# A helical minibinder against a Nostoc surface-adhesin protein E-like domain

This site posed a problem of mixed chemistry. The target, a surface-adhesin protein E-like domain-containing protein from Nostoc, presented strands on which methionines and aromatic rings lay near glutamates and a lysine, with loops and a helix alongside. A binder had to cover the nonpolar surface while leaving the charged groups with water or a partner.

Target sequence: MIKKLIALSILPSTVCLPVNAQIASQWIPVAKGVQGEIFSIDKNSIQPSGSAYGFWVHIDHTQGNISATRMYMAADCGTDAIQYAWIIEANQSGQVTKNEQLNMPAMQAQSGTVNSQLVNAVCTGFSTDPQLAALTRRAQTNAEAITKAMQSAANMYK

The starting design, a 65-residue minibinder: MSRKELFEEFYEKLKKIMPPEQAEELFRFIKKQGKKIDTNEELKELLDLYKKILRYFGYDEDDEE

The predicted pose of the binder on its target:
């Protein structure tokens, strides 16, 4: 089987954030990080982009000054590659402290990583973990502030 | 730290957390981005951000014995 090397870009070099239709977010927990972070995908944000899908990920942190990170990502289901396109960070007061585009190239999702679980969820289907669902409420509260920042960021692309 | 040392430290970290071919390709791309960064402080901030993102998503330098 021929392995493809890393696709250097899945998304166009200028990322358009999905800010149009007013579809409510549906955050589905899909993975836990090594320090207990909860990774959720907004199922309603999943959009096809060529041979890949773009989507929002919310990270609910358990420690430190950052309470939530939200990232716009892309997954190529044919190559199992993932790209990080945008990052938003919010502190424990819910204030957005980082909101910027990322210029990282796409990378192969290594087995056993959160990347692999995200690709699998988007490309092959979501599983429900009741233990993760109990933590989603905090993420929804922080998501309101981050969603507002996302609207502001999209307007800056004009 | 010098600009060269910042890049070398970053590359050595990549090689510990991902396959060598992937580390080299990612480093080559990031070095191109880093050439456009005016100060070592800004470069360090960029490289530190990339390391943080990689750690979030399960790339961990933790050396297992």
């Amino acid at each position: 089987m021929i392995k493809k090397l890393i696709a250097l870009s899945i998304l166009p070099s200028t990322v358009c954030l999905p800010v149009n239709a007013q579809i409510a977010s549906q955050w589905i927990p899909v993975a836990k990080g090594v320090q207990g972070e909860i990774f959720s995908i907004d199922k309603n944000s999943i959009q096809p982009s060529g041979s890949a899908y773009g989507f929002w990920v919310h990270i609910d942190h358990t420690q430190g000054n950052i309470s939530a990170t939200r990232m716009y990502m892309a997954a190529d289901c044919g190559t199992d590659a993932i790209q990080y396109a945008w990052i938003i960070e919010a502190n424990q007061s819910g204030q957005v402290t980082k909101n910027e585009q990322l210029n990282m190239p796409a990378m192969q999702a290594q087995s056993g990583t959160v990347n692999s679980q995200l690709v699998n969820a988007v490309c092959t289907g979501f599983s429900t973990d009741p233990q993760l669902a109990a933590l989603t409420r905090r993420a929804q509260t922080n998501a309101e502030a981050i969603t507002k920042a996302m609207q502001s960021a999209a307007n800056m692309y004009k | 730290m010098s600009r060269k040392e910042l890049f070398e430290e970053f590359y050595e970290k990549l090689k510990k957390i991902m396959p060598p071919e992937q580390a080299e390709e990612l480093f080559r791309f990031i070095k191109k981005q880093g050439k456009k960064i005016d100060t070592n402080e800004e470069l360090k901030e960029l490289l530190d951000l990339y390391k943080k993102i990689l750690r979030y998503f399960g790339y961990d330098e933790d050396d297992e014995e």

All structures and effects on binding described here came from a prediction model, not from laboratory tests. Each variant was compared with the parent sequence, meaning the best design up to that point.

## Helices 2 and 3 against the target's strands and loops

The first variant combined F29→H and F57→H. Binder F29, in helix 2, had rested on target L8 and P105, while F57, in helix 3, had sat in a pocket formed by target F39, M71, M73, Y84, V114, N115 and L118. Predicted binding was weaker. H29 kept the same partners, and H57 lost only target L118. A polar imidazole may have suited the largely nonpolar pocket poorly, though the two mutations were not separated here.

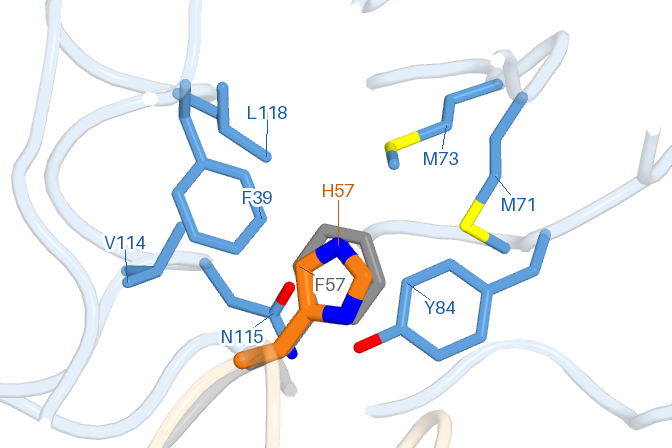
F57→H beside target F39, M71, M73 and Y84, with the old side chain gray, the new one orange and target residues blue. Each close-up shows one of several predicted models, with close polar atoms joined by dashes; a bond that most other predictions lack is treated as absent in the text.

K52→R and L54→F came together in helix 3, where K52 had formed a salt bridge with target E89 and L54 had touched target M104 and M107. Predicted binding was essentially unchanged, so the parent sequence stayed. R52 kept the bridge and reached target I66, and F54 met the same methionines, while binder I53 lost target M104. Preserving both the charge and the nonpolar character probably explained the tolerance.

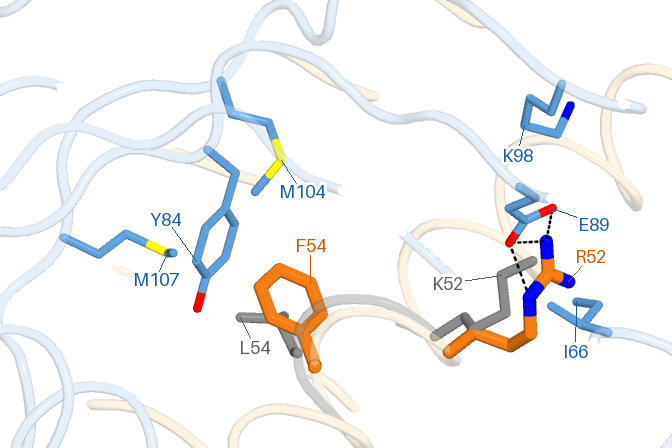
L54→F and K52→R with target I66, E89, M104 and M107.

Y56→L replaced a helix 3 tyrosine that had lain against target I59, H61 and T69. The mutation was predicted to boost binding, and this variant became the parent sequence. Leucine kept target I59 and H61 and exchanged T69 for E37 and F39. Its shorter, branched side chain may have fitted these strands more closely than a flat ring.

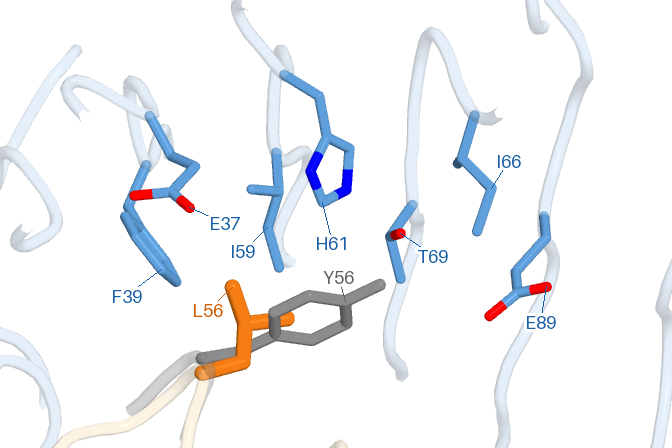
Y56→L among target E37, F39, I59, H61 and T69.

## Helix 3 and the loop that follows it

Binder Y50 had touched target M104 before the mutation Y50→N. Predicted binding stayed about level, and the change was not kept. Asparagine still reached that methionine, as binder F29 now did, while binder Q33 lost its hydrogen bond to the backbone of target N103. The aromatic ring appeared dispensable here.

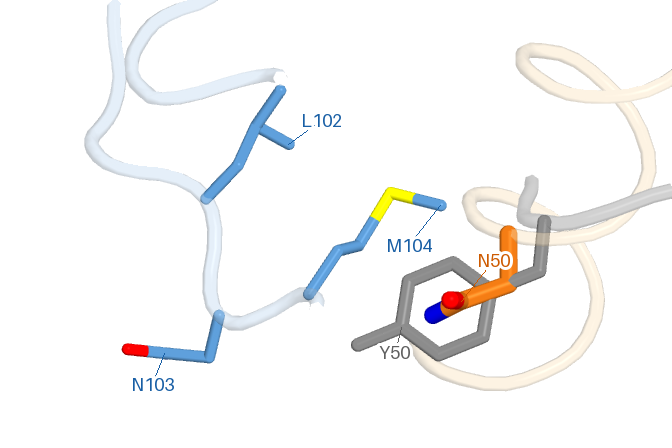
Y50→N beside target L102, N103 and M104.

The next variant paired L54→A, at the contact with target M104 and M107, with F57→E, in the pocket around target M71 and Y84. Predicted binding was much weaker. The binder shifted, A54 made no lasting contact, and E57 touched only target M107. Burying a carboxylate is costly, so glutamate probably could not stay in the pocket, although the shortening at position 54 may also have contributed.

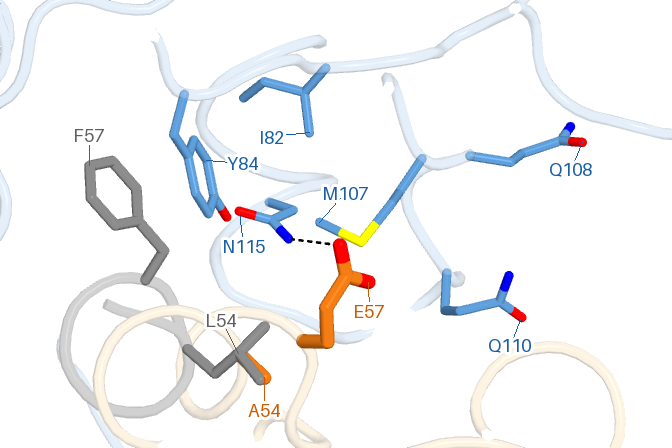
F57→E and L54→A near target Y84, M107 and N115, with the old binder overlaid on the new pose.

Y59→F removed a hydroxyl in the loop after helix 3, where binder Y59 had touched target M107 and Q110 and hydrogen-bonded to the backbone of Q108. Predicted binding was about the same, and the tyrosine was retained. F59 had no persistent contact with the target, which suggested that these interactions added little.

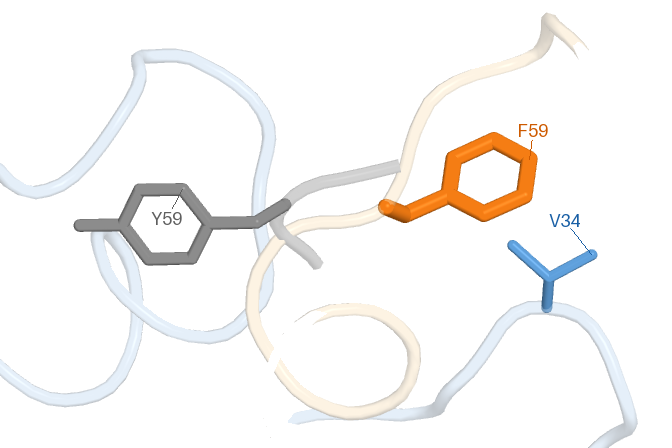
Y59→F with target V34, the old binder overlaid on the new pose.

L54→N and L56→F altered the leucines that had met target M104 and M107, and target E37, F39, I59 and H61, respectively. Together they were predicted to diminish binding sharply. N54 only grazed target Y84 and the methionines, F56 lost target E37, and binder Y59 lost its contacts. New hydrogen bonds from binder Q22 to target Q108 and Q110 did not compensate. A polar amide beside methionines and the return of a ring at position 56 were both plausible causes.

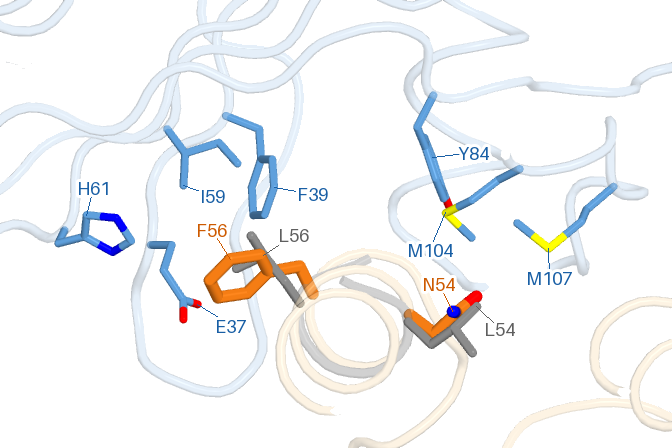
L56→F and L54→N with target E37, F39, H61, M104 and M107.

F57→P put proline in place of the ring that had filled the pocket between target F39, M71, M73 and Y84. Predicted binding became far weaker. No reliable binding arrangement emerged, so contacts could not be assigned. Proline lacks a backbone NH and has little reach, so it probably both disturbed helix 3 and left the pocket empty.

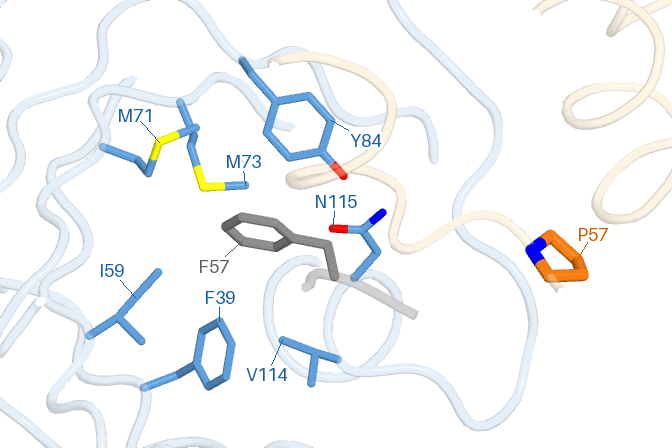
F57→P near target F39, M71, M73 and Y84, with the variant overlaid on the earlier design's pose.

With F57→W, the side chain in that same pocket was enlarged. This was predicted to diminish binding greatly. The binder moved, and W57 hydrogen-bonded to target Y84 and touched M107 and N115, losing F39, M71 and M73. The indole was likely too bulky for the space phenylalanine had occupied.

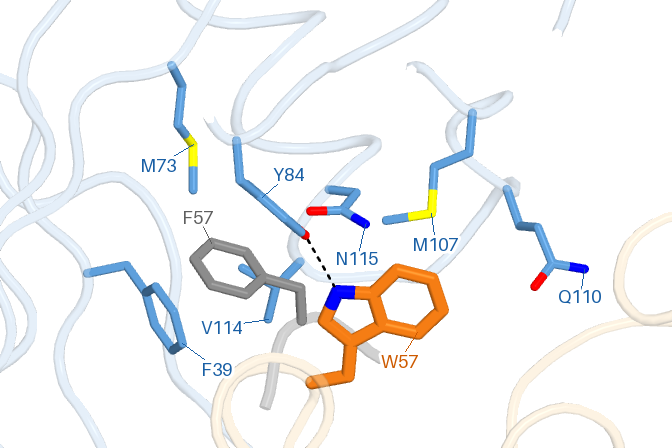
F57→W with target F39, M73, Y84, M107 and N115.

R55→Q, at a binder position with no regular target contact, accompanied F57→Q in the pocket. The pair gave weaker predicted binding. Q55 also stayed clear of the target, Q57 retained only target Y84 and N115, and binder L56 lost target F39. The loss of nonpolar packing at position 57 seemed the likelier cause.

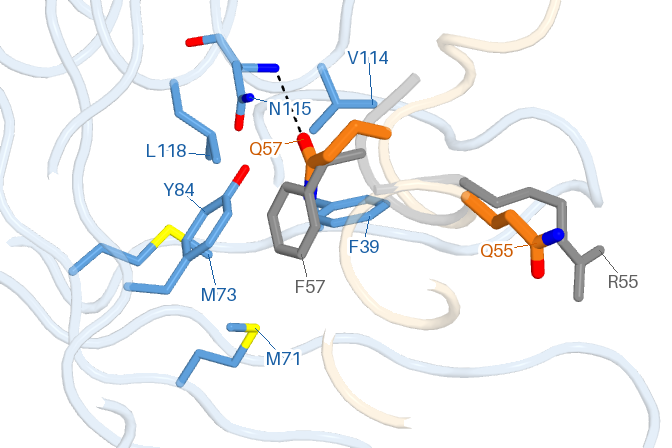
F57→Q and R55→Q, shown with target F39, M71, Y84 and N115.

## Helix 2, helix 3 and the edges of the site

E25→R and F29→H both lay in helix 2, where E25 had made no sustained contact and F29 had rested on target P105. Predicted binding was stronger, and both mutations entered the parent sequence. R25 brushed target I6, H29 stayed on P105, and binder F57 gained a backbone-to-backbone hydrogen bond with target V114. These small changes did not clearly explain the gain or assign it to either mutation. The result did point toward F57→H as the liability in the first variant.

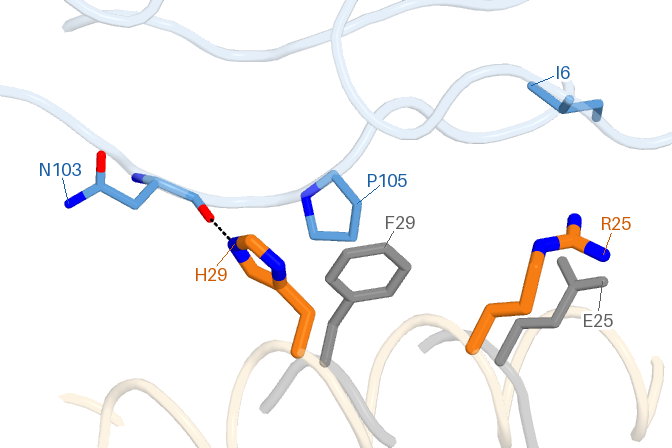
F29→H and E25→R near target I6, N103 and P105.

K32→E reversed a binder charge that had no stable target partner, while L49→F enlarged a helix 3 residue that had touched target K98. The combination was predicted to diminish binding. E32 remained out of contact, and F49 added target I87 and L102, but binder I53 lost target L102 and M104, and binder L54 lost M104. The ring may have crowded its neighbours off that loop.

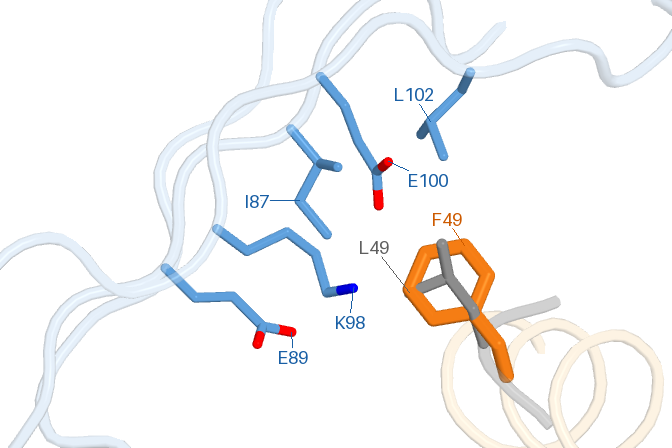
L49→F with target I87, K98 and L102.

M18→V changed a binder loop residue that had skimmed target M107 and Q110, and Y50→A trimmed the side chain lying on target M104. For this variant, predicted binding was weaker. V18 remained marginal, and A50 scarcely reached M104. Since asparagine had been tolerated at position 50, alanine may simply have been too short, but an effect of V18 could not be excluded.

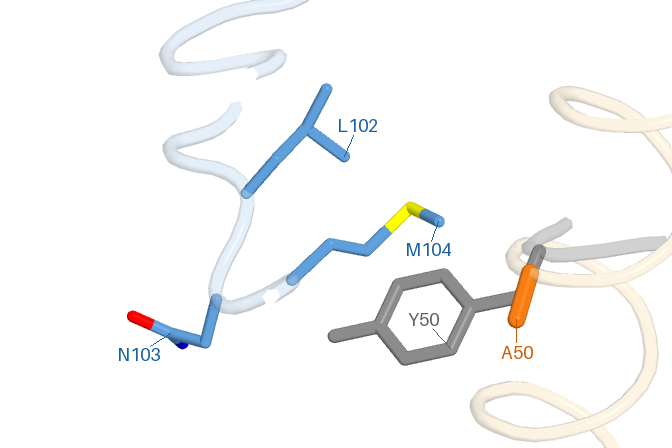
Y50→A beside target L102, N103 and M104.

L49→F was then made alone, again replacing the leucine against target K98. It was predicted to diminish binding without K32→E as well. F49 once more added target I87 and L102, while binder I53 lost L102 and binder L54 lost target M104. This supported the idea that the ring made its contacts at the expense of existing packing.

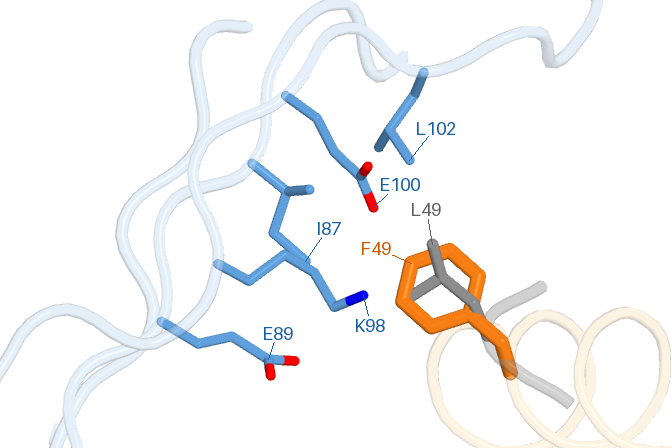
L49→F as a single mutation, with target I87, E89, K98 and L102.

L49→G and L56→S removed the leucines that had touched target K98 and the patch around target F39 and H61, respectively. Much weaker binding was predicted. The model could not place the binder with confidence. Both mutations removed nonpolar surface, and glycine tends to destabilize helices, so either could have been responsible.

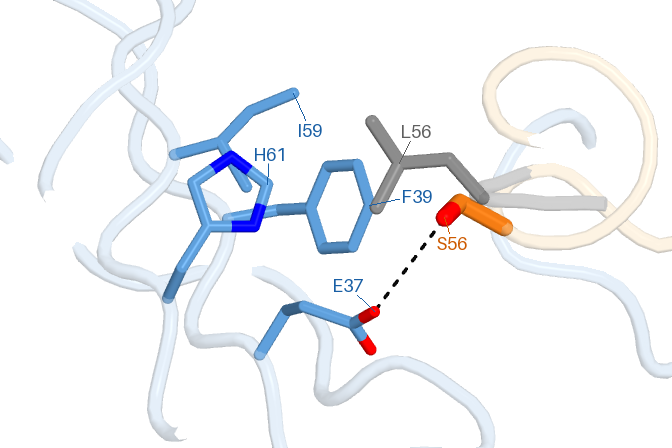
L56→S with target E37, F39, I59 and H61.

L26→I, in helix 2 against target P105, was combined with F57→M, in the pocket around target F39, M71 and Y84. The pair was predicted to boost binding and became the parent sequence. I26 added target M107. M57 kept target F39, M71, Y84, V114 and N115 and the backbone hydrogen bond, but lost I59, M73 and L118, while binder Q33 lost target N103. Flexible, nonpolar methionine may have adapted well to the pocket, although the gain could equally have come from I26.

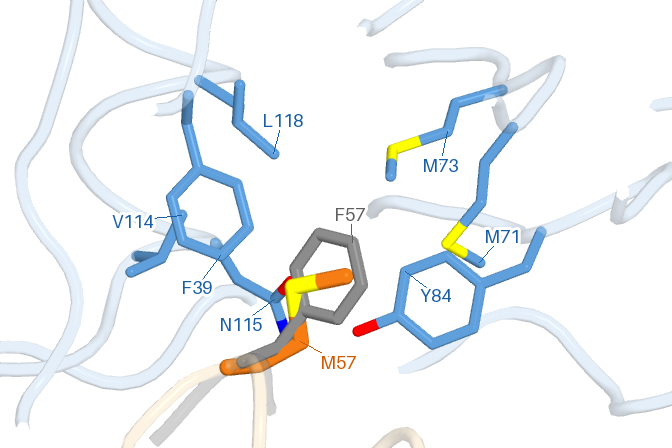
F57→M among target F39, M71, Y84, V114 and N115.

P19→T changed a binder loop proline that had lightly touched target Q110, and R25→F replaced an arginine that by then lay on target L8. Predicted binding was weaker, and neither was kept. F25 touched target I6 and L8, T19 made no lasting contact, and binder Q22 lost its packing against target Q108. Losing the proline's rigidity or the arginine's charge may have outweighed the added contact.

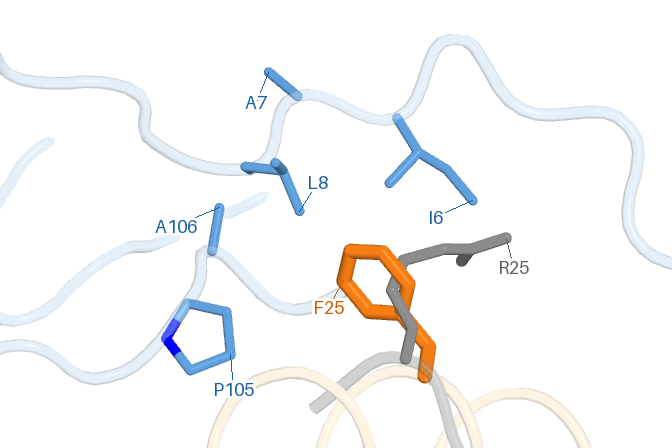
R25→F with target I6, L8 and P105.

## The whole interface

The best design carried E25→R, L26→I, F29→H, Y56→L and F57→M. Its predicted binding was far stronger than that of the starting design, and its interface was modelled with confidence.

Final sequence: MSRKELFEEFYEKLKKIMPPEQAERIFRHIKKQGKKIDTNEELKELLDLYKKILRLMGYDEDDEE

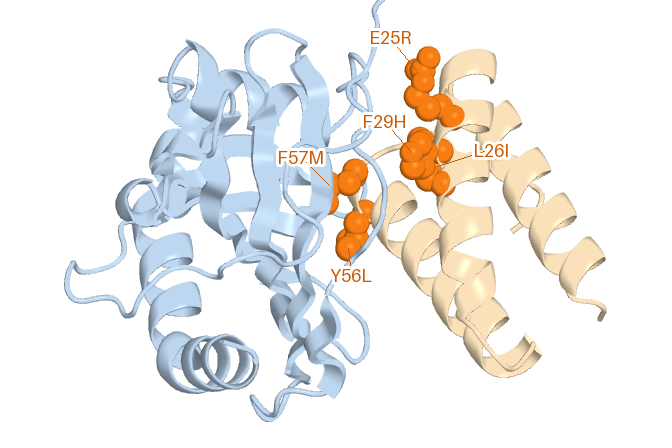
The final complex, with the target pale blue, the binder pale orange and side chains that differ from the start as orange spheres.

The predictions favored an interface centered on nonpolar side chains in helix 3. Binder position 57 suited methionine or phenylalanine in the pocket around target F39, M71 and Y84. Leucine was preferred at 56, near target E37 and H61, and leucine or phenylalanine served at 54, against target M104 and M107. Binder I53, never varied, covered target M71, Y84, I87 and L102. Around this core, the predictions favored leucine at 49 and were compatible with lysine or arginine at 52, opposite target E89. In helix 2, R25, I26 and H29 lay along target L8, P105 and M107, though none was tested alone. Positions 50 and 59 tolerated asparagine and phenylalanine, respectively.

The predictions disfavored proline or tryptophan at 57 and phenylalanine at 49. Variants with polar or charged residues at 57, or small or polar ones at 54 or 56, also fared worse, though always with a second mutation present. Overall, the model favored nonpolar side chains of moderate size that fitted the site without displacing their neighbours.